# Nanobody design against a Blautia barstar domain protein

The target was a barstar (barnase inhibitor) domain-containing protein from Blautia.

Target sequence, possibly a single domain: MQEVYVNGEEFDKAEDVWEYLKEELGLEAGDVGGLYDALTELSDDTKITIDMSQVADDDLLDAMEHMVEVMEEAAGESDYLEVVCIE

Starting nanobody, numbered sequentially like the target: QVQLVETGGGLVQAGGSLRLSCAASGSGVFLLPMGWFRQAPGKEREFVATISVRGRRIYYADSVKGRFTISRDNGKNMVYLQMHSLKPEDTAIYYCAATQGPPSSDEEEYDYWGQGTQVTVSS

In silico complex, binder last:
């Protein structure tokens, strides 16, 4: 089981969150379509937790929310993926 | 390749209502936040409304708050702008747009644009 925890409080910019996710999941995504495709192709049980509860910056919050929405769409197409959002 | 086509524009009297539709097609379009912008003759294009992928984030320009409602139907890849209490100052070409980033009031953040639909509000 692969588990990834993203604490938004630890990041200043959306691109840093992006890079962290790609590193932790071993992804080669360049855009949201790429992220979706990569997530739907996972074959190991994967749980991603996105913690936005301590994020004060509205721009970062909006970017993380978009990533969560893309991940939730991917989770709807995969039995291997669980996405948990902490607001 | 994302394509956006606006429909529903036309002539309407002040105080009237109109619903604009944006048909979106292309790979991955269901993953994109969407927005409406407008451009009156002789003016710069301005932000009207934006909606996130699942509709949890919605933002409006101050000039349209309470009168316009943005919505989307991802099953049909449609985005709507319901306009009420229309004023002559709402006269413009209305554009549908989509972004690879989060919803934004900055037109520069939008990657895909429709050709626009004319809305004319007579007094």
């Amino acid at each position: 089981m692969q588990e990834v925890y993203v604490n938004g409080e630890e990041f200043d910019k959306a691109e840093d969150v992006w890079e962290y996710l790609k590193e932790e999941l071993g992804l080669e995504a360049g855009d949201v379509g790429g992220l979706y495709d990569a997530l739907t192709e996972l074959s190991d049980d994967t749980k991603i937790t996105i913690d936005m509860s301590q994020v004060a910056d509205d721009d970062l919050l909006d970017a993380m929310e978009h990533m969560v929405e893309v991940m939730e769409e991917a989770a709807g197409e995969s039995d291997y993926l669980e996405v948990v959002c902490i607001e | 390749q994302v394509q956006l086509v606006e429909t529903g524009g036309g002539l309407v009297q002040a105080g009237g209502s109109l619903r604009l539709s944006c048909a979106a097609s292309g790979s991955g379009v269901f993953l994109l936040p969407m927005g409406w912008f407008r451009q009156a003759p002789g003016k710069e294009r301005e932000f009207v409304a934006t909606i996130s992928v699942r509709g949890r984030r919605i933002y409006y320009a101050d000039s349209v708050k309470g009168r316009f409602t943005i919505s989307r139907d991802n099953g049909k890849n449609m985005v709507y702008l319901q306009m009420h209490s229309l004023k002559p100052e709402d006269t413009a070409i209305y554009y549908c747009a989509a972004t690879q980033g989060p919803p934004s009031s900055d037109e520069e953040e939008y990657d895909y644009w429709g050709q626009g639909t004319q809305v004319t509000v007579s007094s």

All structures and binding effects described here were computed, not measured.

## Arg54 to Val

The first candidate changed binder Arg54, in CDR2, to Val. The arginine lay against target Glu69 and Glu72, hydrogen-bonded to both, and formed salt bridges with Glu72 and Glu73. The replacement was predicted to be deleterious, and the starting design remained the incumbent. No reliable pose emerged; valine, short and branched beside the backbone, may have covered this helical surface poorly.

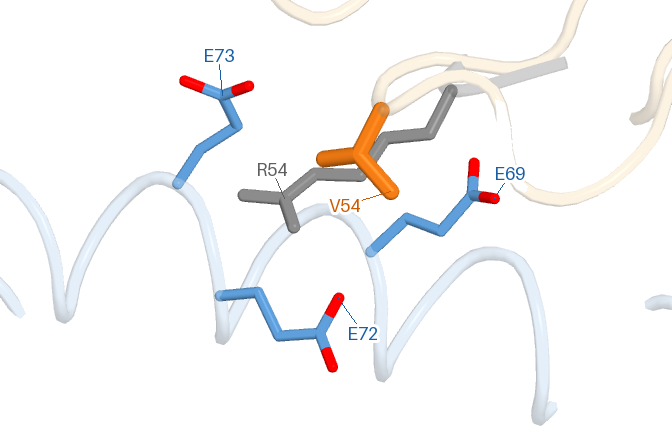
Arg54 to Val beside target Glu69, Glu72 and Glu73, with the old side chain gray, the new one orange and target residues blue. Throughout, dashed lines are the polar contacts of just the one model drawn; some don't hold up in repeat predictions, and the text doesn't count them.

## Arg54 to Pro

Proline was next tried in place of the same arginine, whose backbone hydrogen-bonded to target Glu69. This was predicted to be strongly deleterious. The complex could not be modelled with confidence, but proline lacks an amide hydrogen and restricts the backbone, either of which could have disturbed that bond.

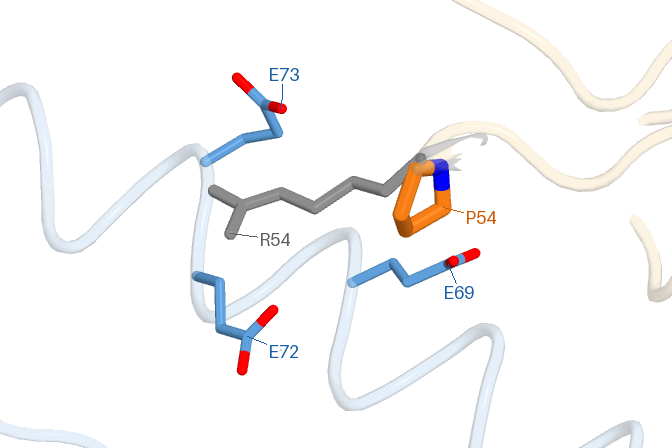
Arg54 to Pro, overlaid on the incumbent's pose, with target Glu69, Glu72 and Glu73.

## Arg54 to Tyr and Tyr59 to Asn

This candidate paired Arg54 to Tyr, facing the target's three glutamates, with Tyr59 to Asn, where the binder's tyrosine had rested against target Asp62 and hydrogen-bonded to it. Together they were predicted to be markedly deleterious. Placement was uncertain, and neither replacement could be blamed individually.

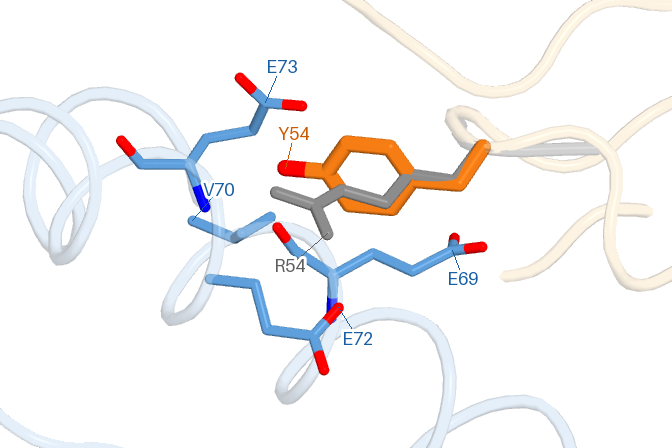
Arg54 to Tyr, overlaid on the incumbent's pose, with target Glu69, Val70, Glu72 and Glu73.

## Leu31 to Trp and Pro33 to Asn

In CDR1, Leu31 became Trp and Pro33 became Asn. The leucine sat against target Val32, Tyr36 and Glu73 and made a backbone hydrogen bond to His66, which the proline also touched. The prediction was heavily deleterious, with no dependable pose. Tryptophan may have been too bulky, or the loop may have needed proline's rigidity.

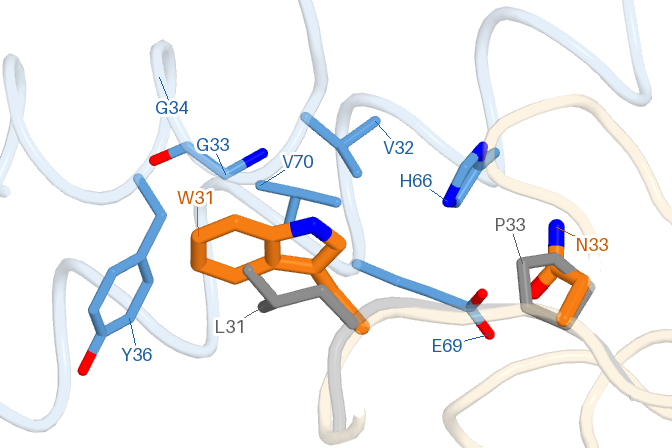
Leu31 to Trp and Pro33 to Asn, overlaid on the incumbent's pose, near target Val32, Tyr36, His66 and Val70.

## Arg57 to Tyr

Binder Arg57, in CDR2, touched target Leu61 and formed a salt bridge with Asp62. Replacing it with Tyr was predicted to be very deleterious. The model did not settle on a binding position, plausibly because a flexible cation suited this acidic patch better than a neutral ring.

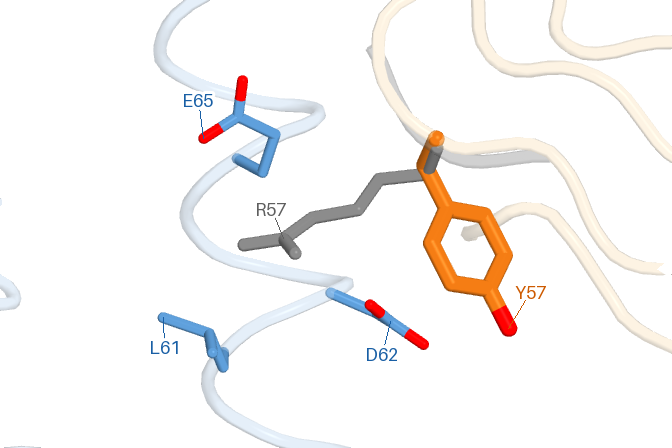
Arg57 to Tyr, overlaid on the incumbent's pose, with target Leu61, Asp62 and Glu65.

## Arg57 to Tyr and Pro102 to Ile

Arg57 to Tyr was then combined with Pro102 to Ile in CDR3, where the proline lay against target Asp62 and Ala63. This pair, too, was predicted to be strongly deleterious and gave no trustworthy pose. Since the tyrosine alone had fared badly, little could be learned about isoleucine.

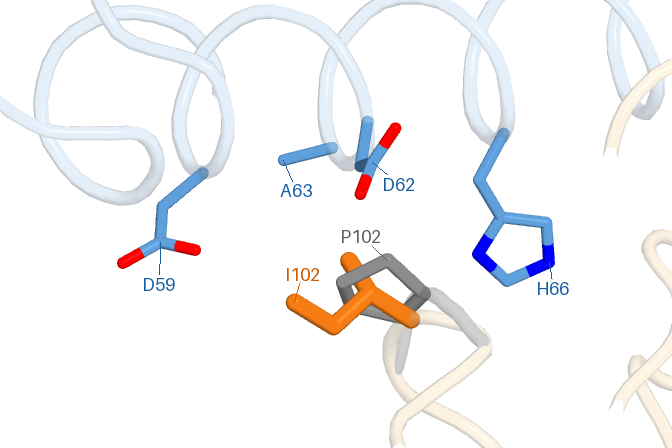
Pro102 to Ile, overlaid on the incumbent's pose, with target Asp59, Asp62, Ala63 and His66.

## Gly28 to Arg

Binder Gly28, in CDR1, had no consistent contact with the target. Its replacement by Arg was predicted to be beneficial, and this candidate became the incumbent. The arginine formed a salt bridge with target Asp37, probably helping by extending the interface.

Elsewhere, binder Arg54 came against target Glu73, and binder Gly55 and Arg56 gained backbone hydrogen bonds to target Glu69. Binder Arg57 and Tyr59 lost their bonds to target Asp62, and binder Gly101 its bond to target His66.

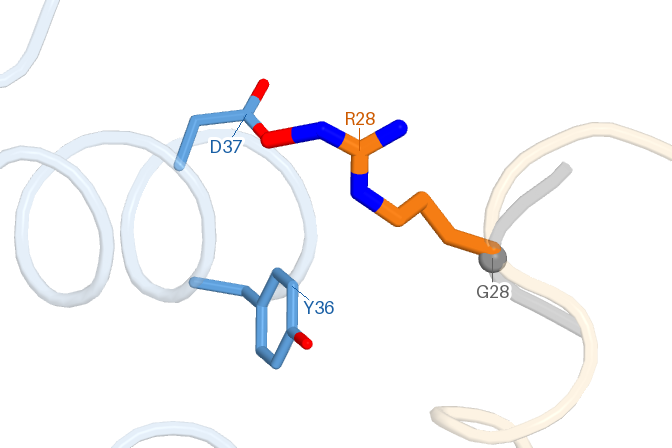
Gly28 to Arg beside target Tyr36 and Asp37.

## Gly101 to Phe

In CDR3, Gly101 only grazed target His66. Putting Phe there was predicted to be beneficial, making this the new incumbent. The phenylalanine scarcely met the histidine either, so its own contacts did not explain the gain. However, binder Gln100 acquired a backbone hydrogen bond to target His66 and binder Pro102 settled against it, while binder Leu31 lost its bond there. Replacing a flexible glycine may have reshaped the loop.

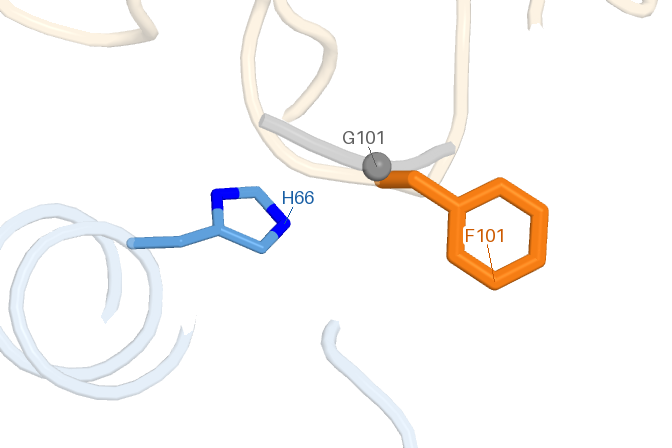
Gly101 to Phe beside target His66.

## Arg54 to Ser and Phe101 to Gly

Here Ser replaced Arg54, which spanned target Glu69, Glu72 and Glu73, and Phe101, at the fringe of target His66, reverted to Gly. The combination was predicted to be severely deleterious. Serine held target Glu69 through backbone and side-chain hydrogen bonds but reached neither of the other glutamates.

Binder Val53, Gly55 and Arg56 lost their backbone bonds to target Glu69, although binder Leu31 and Arg57 regained their bonds to target His66 and Asp62, respectively. Both the shorter reach and the reversion probably contributed.

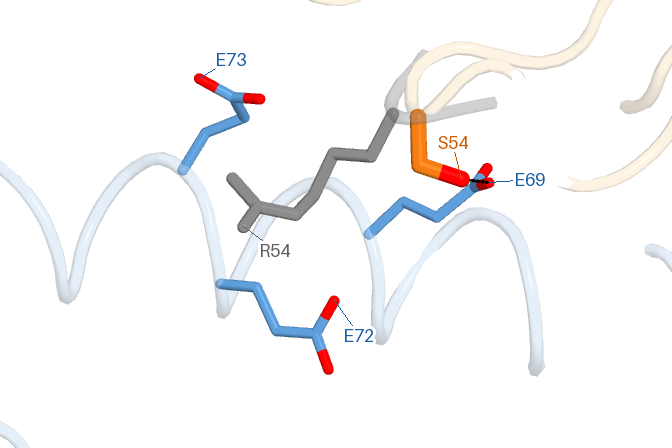
Arg54 to Ser beside target Glu69, Glu72 and Glu73.

## Arg28 to Leu and Arg54 to Leu

Two binder arginines became leucines: Arg28, salt-bridged to target Asp37, and Arg54, salt-bridged to target Glu72 and Glu73. The pair was predicted to be beneficial, and both were carried into the new incumbent.

Binder Leu28 lay against target Tyr36. Binder Leu54 kept the backbone bond to target Glu69 and rested on Glu69 and Glu73. Binder Phe30 gained contact with target Glu73, while binder Val53, Gly55 and Arg56 lost some of their interactions with target Glu69.

Neither leucine could be credited alone, but positive charge was evidently dispensable at both positions. Burying the tyrosine ring and the glutamates' methylene groups may have been worth more than exposed salt bridges.

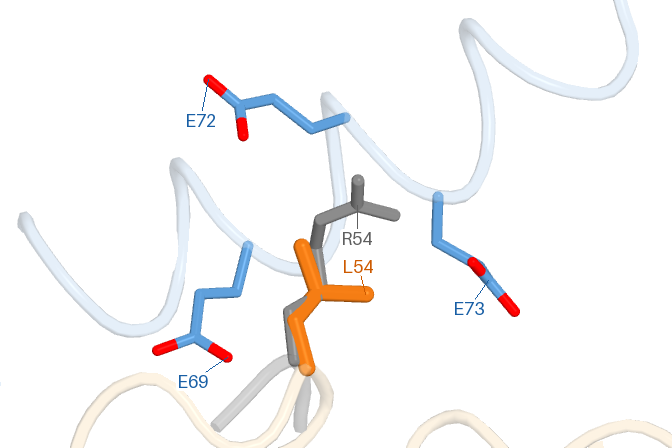
Arg54 to Leu beside target Glu69, Glu72 and Glu73.

## Arg56 to Tyr

By now, binder Arg56 in CDR2 rested on target Glu69 and formed a salt bridge with Glu72. Changing it to Tyr was predicted to be sharply deleterious. No convincing pose was found. With position 54 neutral, this arginine may have been an important remaining counter-charge for the glutamates.

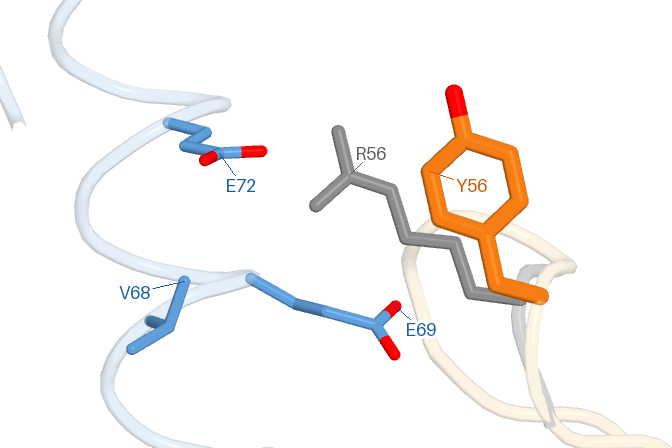
Arg56 to Tyr, overlaid on the incumbent's pose, with target Val68, Glu69 and Glu72.

## Pro102 to Gly

The next candidate put Gly in place of binder Pro102, which now touched target Asp62 and His66. A large deleterious effect was predicted, and the binding position became uncertain. Glycine would have removed the ring's contact surface and probably loosened CDR3.

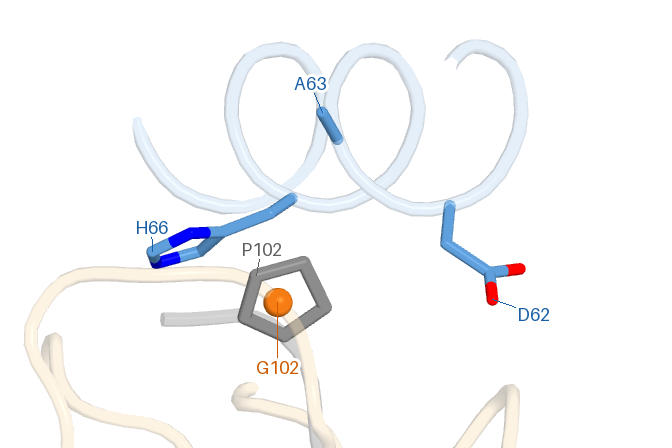
Pro102 to Gly beside target Asp62, Ala63 and His66.

## Phe30 to Ile and Leu54 to Ile

Isoleucine replaced both Phe30, which lay against target Tyr36 and Glu73, and Leu54, which covered target Glu69 and Glu73. The result was predicted to be strongly deleterious, without a reliable pose. Losing the aromatic ring could have mattered, as could branching beside the backbone at 54, a feature shared with valine.

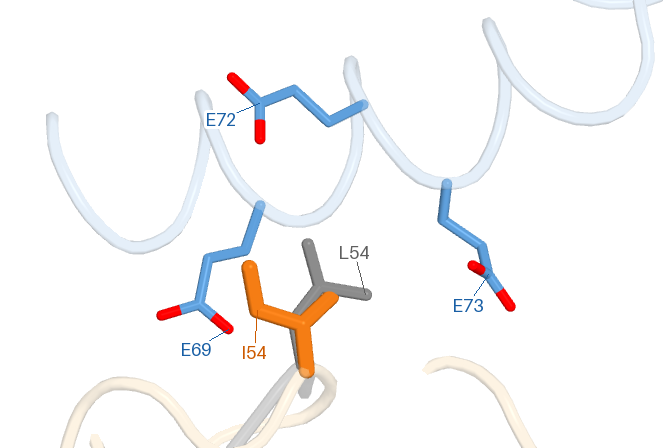
Leu54 to Ile, overlaid on the incumbent's pose, with target Glu69, Glu72 and Glu73.

## Leu31 to Phe

Binder Leu31, nestled among target Val32, Tyr36 and Glu73, was changed to Phe. Though still hydrophobic, the replacement was predicted to be highly deleterious. The pose was unresolved, but together with the earlier tryptophan candidate, this suggested too little room for an aromatic ring.

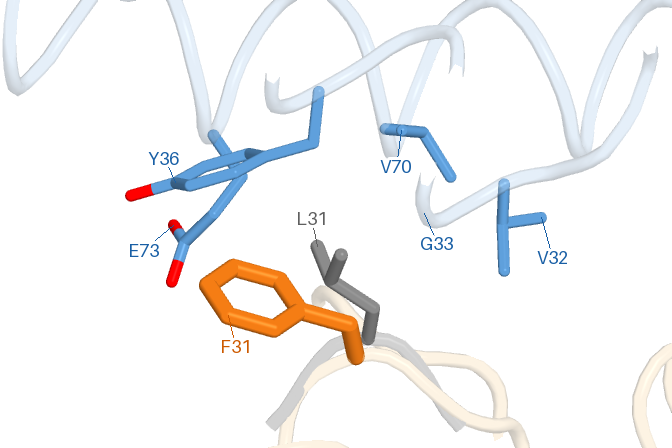
Leu31 to Phe, overlaid on the incumbent's pose, with target Val32, Gly33, Tyr36, Val70 and Glu73.

## Gln100 to Asn

Binder Gln100, whose backbone hydrogen-bonded to target His66, was shortened to Asn. This was predicted to be markedly deleterious and left no credible pose. The contacts offered no explanation, since asparagine could in principle make the same backbone bond.

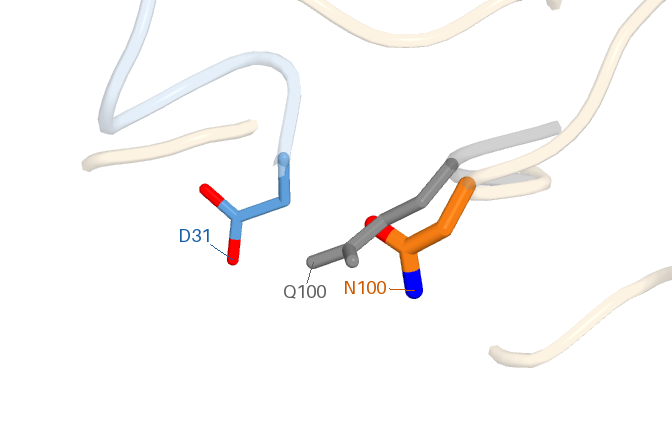
Gln100 to Asn, overlaid on the incumbent's pose, with target Asp31.

## Leu54 to Gly and Pro102 to Ala

This candidate combined Leu54 to Gly, opposite target Glu69 and Glu73, with Pro102 to Ala, opposite target Asp62 and His66. It was predicted to be strongly deleterious and could not be placed confidently. Both replacements removed contact surface and added flexibility, and their effects could not be separated.

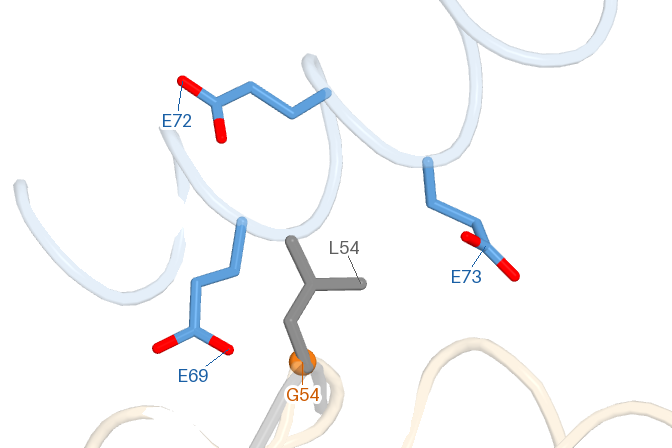
Leu54 to Gly, overlaid on the incumbent's pose, with target Glu69, Glu72 and Glu73.

## The resulting design

The best design carried Gly28 to Leu, Arg54 to Leu and Gly101 to Phe. It was predicted to be far better than the starting nanobody, with a confidently modelled interface.

Final sequence: QVQLVETGGGLVQAGGSLRLSCAASGSLVFLLPMGWFRQAPGKEREFVATISVLGRRIYYADSVKGRFTISRDNGKNMVYLQMHSLKPEDTAIYYCAATQFPPSSDEEEYDYWGQGTQVTVSS

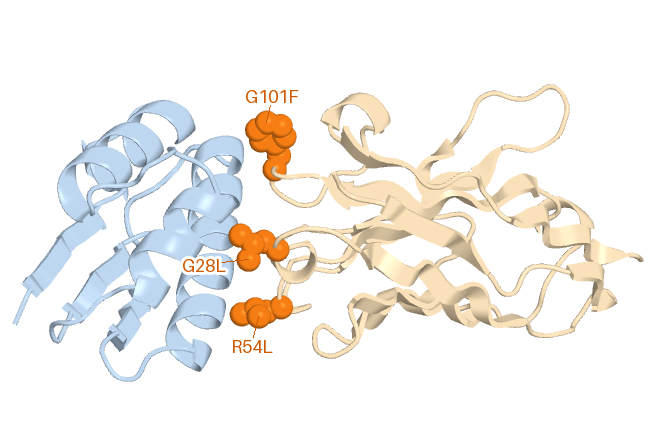
The final complex, with the target pale blue, the binder pale orange and side chains that differ from the start as orange spheres.

## What the predictions favored

Although the site was acidic, the predictions favored a largely hydrophobic CDR1. Binder Leu28, Phe30 and Leu31 gathered around target Tyr36, and binder Pro33 met target His66. Position 28 did better with arginine than glycine and also accommodated leucine, whereas aromatic rings were disfavored at 31.

In CDR2, binder Ser52 and the backbones of Val53 and Leu54 hydrogen-bonded to target Glu69. Position 54 appeared to want leucine or arginine, long enough to reach target Glu73 and unbranched beside the backbone; candidates with small, beta-branched, proline or tyrosine residues there fared worse, though often alongside another replacement. Arginine was favored over tyrosine at binder positions 56 and 57, which ended up paired with target Glu72 and Glu65, respectively.

In CDR3, the predictions favored Gln100, Phe101 and Pro102, seemingly to hold the loop against target His66 and Asp62. Shortening the glutamine or introducing glycine at 101 or 102 was disfavored.